The target is a YceI family protein from Bdellovibrionota.

Target sequence: MKTLLAVALAFSATAYAQNKPMTQTYNVDSAATKIVYVGKKVTGQHTGNVTAKSGNLTFLGEQITGGEVVVDMNSLTSTDITDKDTNAKYLGHMKSADFFDTAKYPEAKLVIKNSKKTDKGLEVTGDLTMIGKTNPITFLVTDLKKTDAGVTGKSNVTINRTKWGLVYGSGSFIKGLGDKAINDEFTLAIDLSAKK

Starting minibinder: MKFLLKFIDIKKYEVPEEVKENLDEYKKIVEEAIEKEDYEDLKNSEPFVYLLTYYLLAVRDKKEKLADKYYKALKKIRPDYEEFFNI

All structures and binding effects described here are computed predictions, not measurements.

The binder with Val49→Thr/Thr53→Asn/Phe85→Tyr is predicted to bind more avidly than the starting design. In helix 4, Thr49 keeps valine's packing against target Val167, Phe173 and Ile174, while Asn53 adds a hydrogen bond to the Phe173 backbone. In helix 6, Tyr85 gives up a backbone hydrogen bond to target Lys41 but covers Gly169 and Leu177 as well as Tyr168 and Lys180. The new bond and broader packing may both help, and all three substitutions are carried forward.

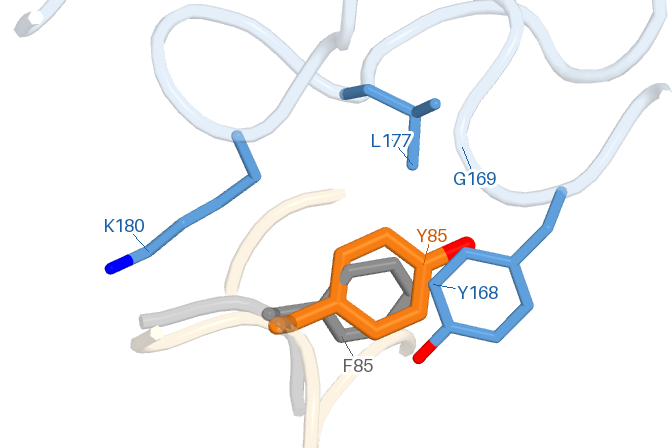
Phe85→Tyr, with the old side chain gray, the new one orange, and target Tyr168, Gly169, Leu177 and Lys180 blue. Each close-up shows one of several predicted models, with close polar atoms joined by dashes; the text counts only contacts that most of the models share.

With Ile8→Phe/Leu56→Arg, the binder is expected to bind far less tightly than the best design so far. Loop residue Ile8 originally rests on target Gly176, and Leu56 of helix 4 on target Ile174. The mutant cannot be placed reliably, so crowding by the ring and a charge beside a hydrophobic residue are only possible causes.

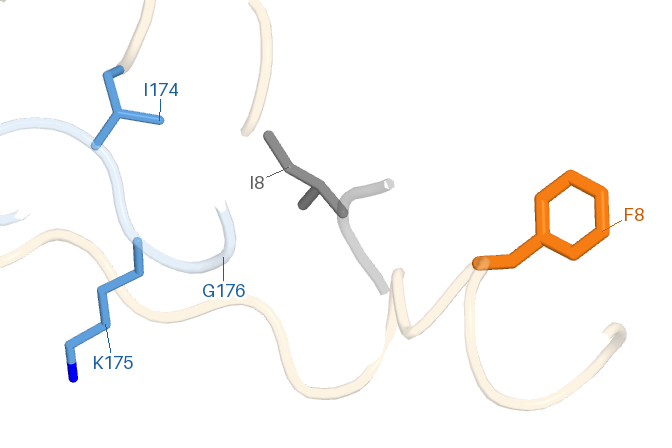
Ile8→Phe laid onto the earlier pose, beside target Ile174, Lys175 and Gly176.

For Phe7→Tyr/Tyr81→Thr/Tyr85→Glu, the computed effect on binding is strongly unfavorable. In helix 1, packing on target Lys180 dwindles to a graze. Thr81 loses tyrosine's packing and backbone hydrogen bond with target Tyr168, and Glu85 only brushes the target. Removing two rings from helix 6 probably strips away much of its contact surface.

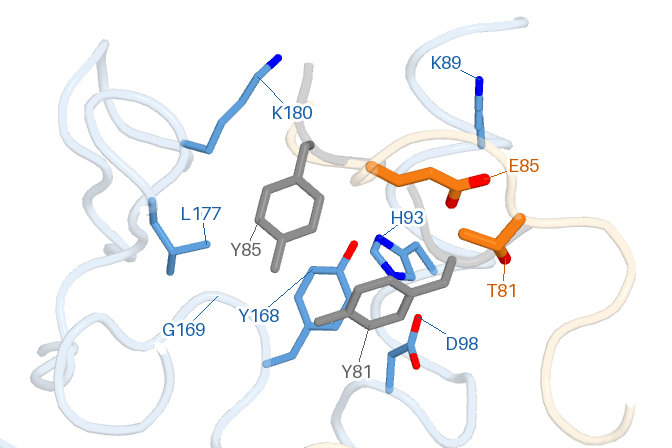
Tyr85→Glu/Tyr81→Thr, with target residues including Tyr168, Leu177 and Lys180.

Following Tyr13→Asp/Arg78→Lys/Tyr85→Arg, the modelled complex is much less stable. The substitutions replace a loop tyrosine that holds target Lys175, a loop arginine paired with target Asp98, and the ring lying across target Tyr168 and Leu177. No dependable binding arrangement emerges, so the contacts cannot show which matters most.

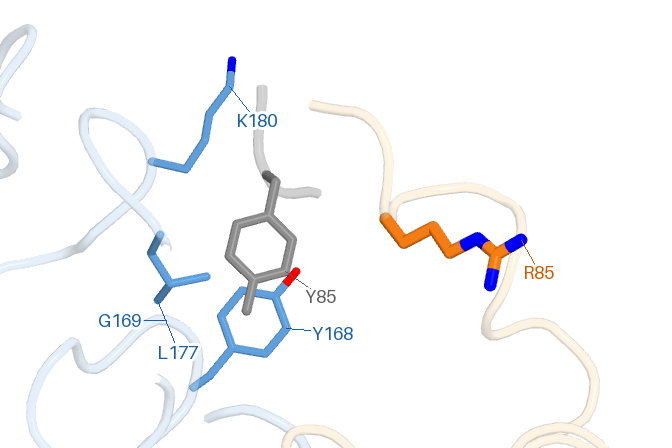
Tyr85→Arg laid onto the earlier pose, near target Tyr168, Gly169, Leu177 and Lys180.

Predicted binding strength for the Glu18→Leu/Val59→Leu mutant is higher than for the best design so far. In helix 2, Leu18 drops glutamate's contact with target Ser172 but stays on Phe173, whose ring plausibly prefers a nonpolar neighbor. Leu59 in helix 4, like valine, has no lasting target contact, while binder Glu46 gains packing on target Val167 and Phe173. Both substitutions are kept.

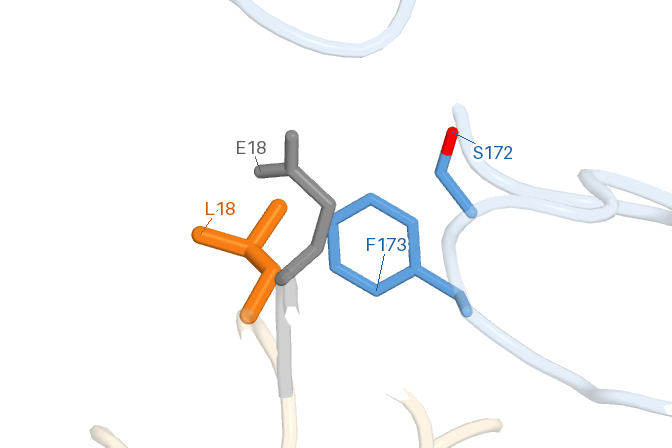
Glu18→Leu beside target Ser172 and Phe173.

The binder with Ile8→Met/Tyr13→Leu/Lys43→Tyr is predicted to bind far less avidly than the best design so far. Met8 reaches target Ile174 as well as Gly176, and Tyr43 in helix 3 settles onto target Ala97. Leu13, however, loses tyrosine's hydrogen bond to the target Lys175 backbone and most of its packing, and binder Asn44 and Ser45 each lose a hydrogen bond. These losses seem to outweigh the added packing.

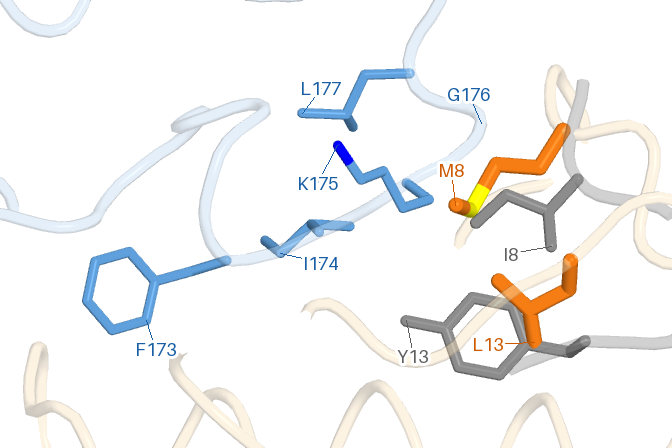
Ile8→Met/Tyr13→Leu along the target loop from Phe173 to Leu177.

With Ile8→Val/Leu52→Phe/Tyr81→Phe, binding is expected to be much less tight. Val8 still meets target Gly176, and Phe52 in helix 4 still meets target Ile174. Phe81 no longer holds target Tyr168, and binder Phe3 and Phe7 come off target Lys180. A ring alone may be insufficient at position 81, though this mutant does not isolate the missing hydroxyl.

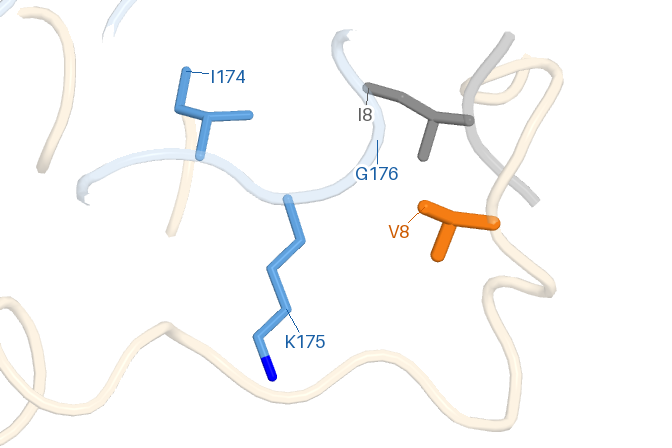
Ile8→Val next to target Ile174, Lys175 and Gly176.

The prediction for Leu52→Val/Tyr81→Phe/Tyr85→Glu is strongly unfavorable. Val52 preserves the contact with target Ile174, but Phe81 again leaves target Tyr168. Glu85 makes a backbone hydrogen bond to that residue in place of tyrosine's packing, probably a poor exchange, and binder Glu83 loses its salt bridge to target Lys89.

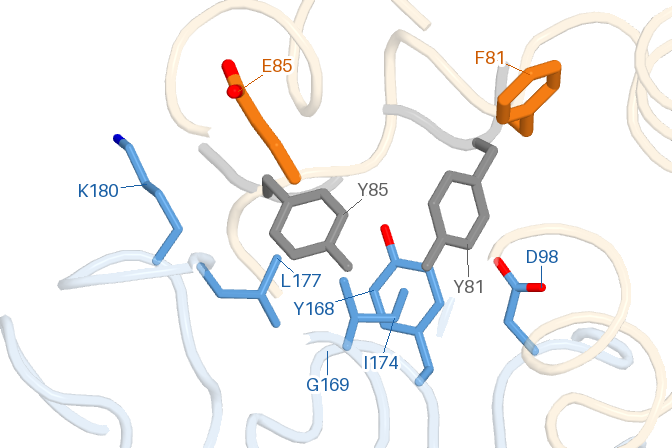
Tyr85→Glu/Tyr81→Phe, with target residues including Asp98, Tyr168 and Gly169.

Following Asn44→Ile/Tyr81→Lys, the complex is predicted to be far less stable. Loop residue Asn44 hydrogen-bonds to the target's Asp101 and Ala97 backbone, which an isoleucine side chain cannot do. Lys81 also abandons target Tyr168, so two separate anchors appear to give way together.

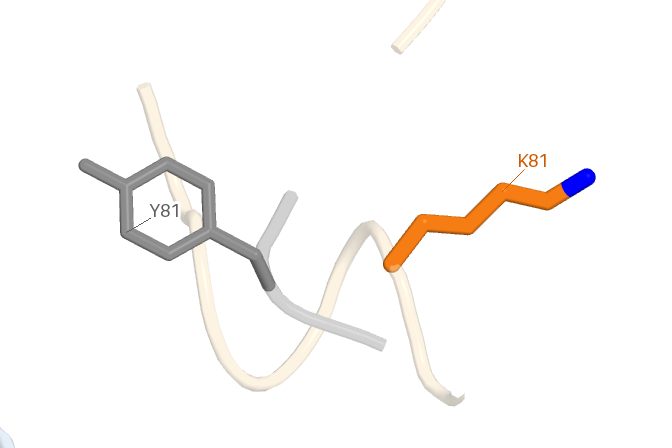
Tyr81→Lys, with the old binder laid onto the new pose and no target residue near enough to draw.

Computed binding strength for Leu52→Lys/Phe84→Leu is far lower than for the best design so far. Lys52 still lies against target Ile174 but brings a charge to a hydrophobic spot. In helix 6, Leu84 loses the ring's contacts with target Lys89, His93 and Tyr168, and binder Tyr81 detaches too, suggesting that this part of the helix loosens.

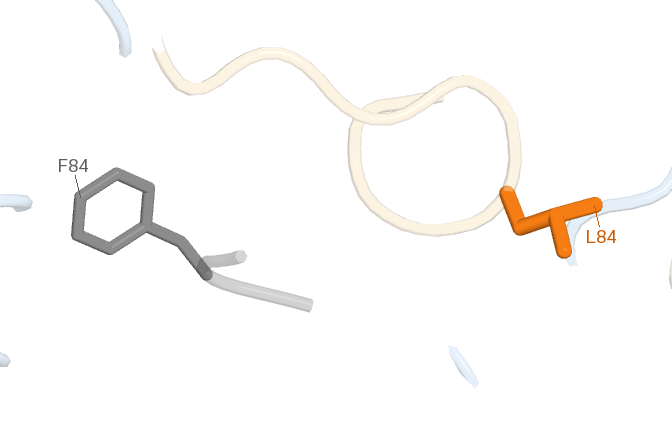
Phe84→Leu, with the old binder laid onto the new pose and no target residue within drawing range.

The binder with Val15→Thr/Leu18→Ile/Ser45→Tyr is expected to bind far less avidly than the best design so far. Loop residue Thr15 still grazes target Lys175, and Ile18 stays on target Phe173. In helix 4, Ser45 hydrogen-bonds to the backbones of target Ala97, Asp98, Gly165 and Val167, bridging two loops. Tyr45 bonds instead to target Phe99, Phe100 and Asp101, while binder Asn44 loses both its hydrogen bonds. The ring is probably too bulky for serine's niche.

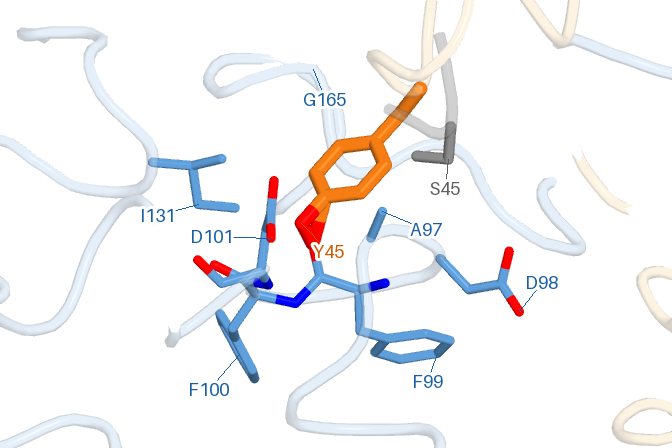
Ser45→Tyr among target residues Ala97 to Asp101, Ile131 and Gly165.

With Tyr39→Phe/Leu56→Phe/Arg78→Asn, the binder is expected to bind more tightly. Position 39 in helix 3 has no steady target contact either way, and position 56 still only skims target Ile174. Asn78 replaces arginine's salt bridge and packing at target Asp98 with a hydrogen bond, and binder Tyr85 gains a bond to the target Gly169 backbone. These modest changes do not clearly explain the gain. All three substitutions are carried forward.

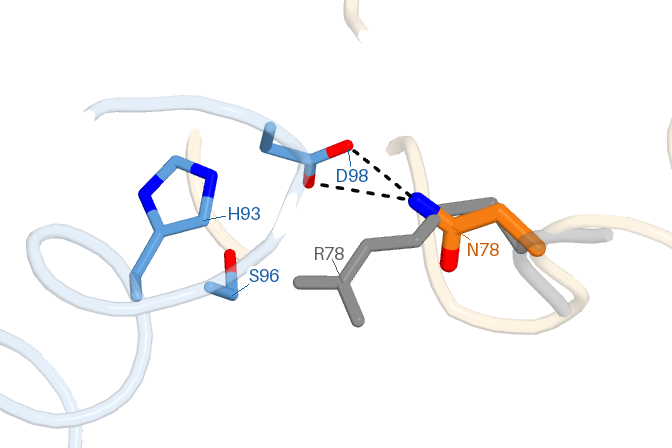
Arg78→Asn near target His93, Ser96 and Asp98.

For Val19→Arg/Asn78→Arg/Phe84→Ser, the computed call is strongly unfavorable. Arg19 in helix 2 adds hydrogen bonds to target Ser172, Arg78 restores the salt bridge to target Asp98, and Ser84 bonds to target His93. Yet position 84 loses target Lys89, and binder Leu18 leaves target Phe173. The extra polar contacts apparently do not repay the lost packing.

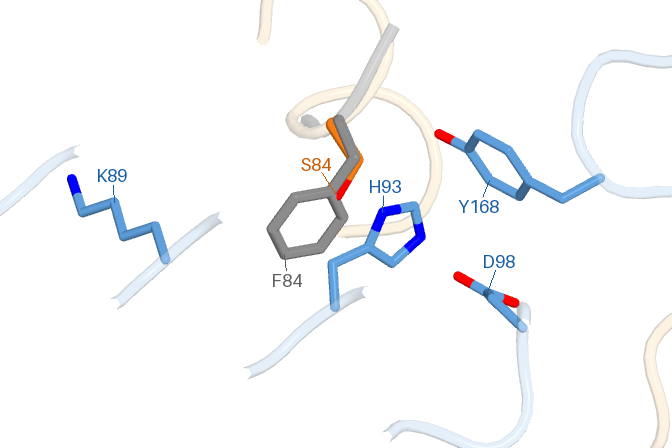
Phe84→Ser with target Lys89, His93, Asp98 and Tyr168.

Following Glu14→Asp/Ser45→Tyr/Phe84→Asn, the modelled complex is much less stable. The shorter Asp14 loses a loop salt bridge to target Lys175. Tyr45 trades serine's hydrogen bonds for packing on target Tyr105 and Ile131, again suggesting a poor fit, and Asn84 keeps only target His93 of phenylalanine's partners.

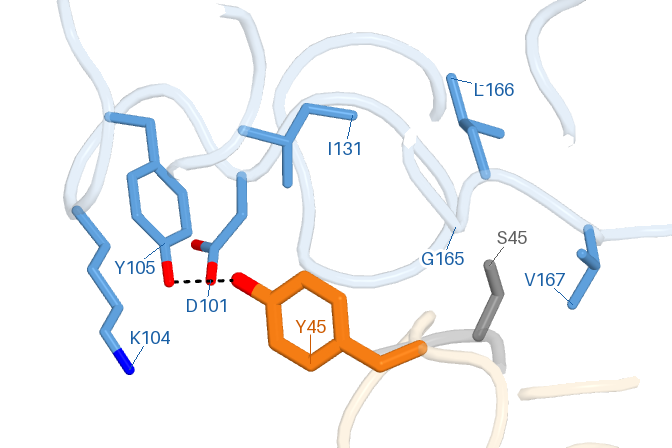
Ser45→Tyr, with target residues including Tyr105, Ile131, Gly165 and Val167.

Predicted binding strength for Leu4→Phe/Tyr81→Trp/Phe84→Leu is far below that of the best design so far. Phe4 in helix 1 firms up a faint contact with target Leu177, but Trp81 loses target Tyr168. Leu84 retains target His93 and Tyr168, adding a backbone bond to the latter, but not Lys89. Binder Tyr85 and Asn86 lose hydrogen bonds to target Lys41 and Lys180, so the binder's C-terminal end seems sensitive to side-chain shape.

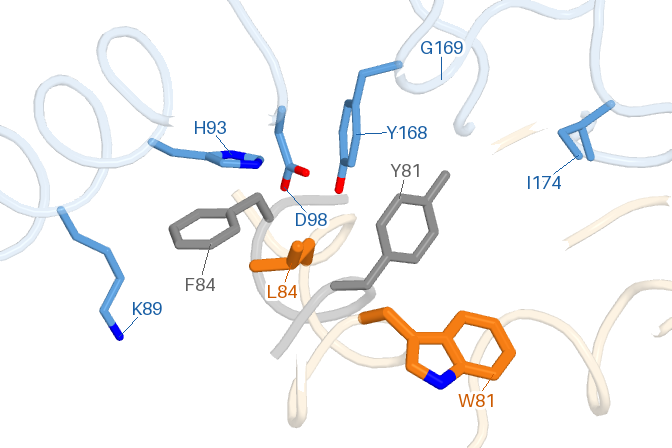
Phe84→Leu/Tyr81→Trp, with target residues including Lys89, His93 and Tyr168.

The best design overall carries Glu18→Leu/Tyr39→Phe/Val49→Thr/Thr53→Asn/Leu56→Phe/Val59→Leu/Arg78→Asn/Phe85→Tyr. It is predicted to bind far better than the start, through a confidently modelled interface.

Final sequence: MKFLLKFIDIKKYEVPELVKENLDEYKKIVEEAIEKEDFEDLKNSEPFTYLLNYYFLALRDKKEKLADKYYKALKKINPDYEEFYNI

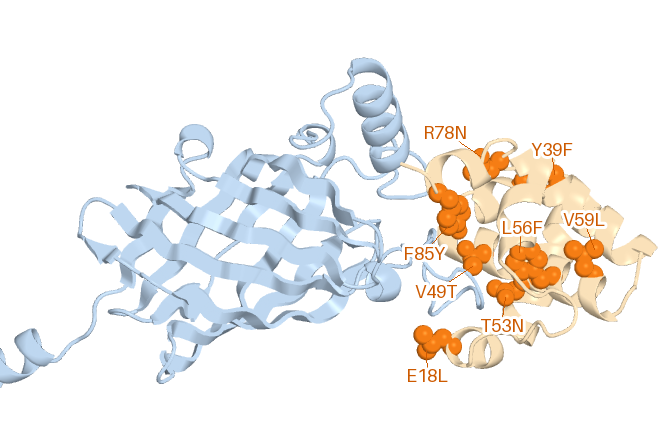
The final complex, with the target pale blue, the binder pale orange and the substituted side chains as orange spheres.

Against this target, the predictions favor an aromatic cluster of binder Tyr81, Phe84 and Tyr85 around target Tyr168. They also favor uncharged packing on target Phe173 and Ile174, from binder Pro16, Leu18, Val19, Thr49 and Leu52, with Asn53 bonding to the backbone there. Compact polar side chains suit binder positions 44, 45 and 78, which engage the target loop around Asp98, and binder Tyr13 and Glu14 hold target Lys175.

The predictions argue against replacing the three helix 6 rings, putting a bulky residue at position 45, or bringing positive charge up to target Phe173 and Ile174. Every mutant combines substitutions, so these preferences are inferred from patterns across mutants rather than established one position at a time.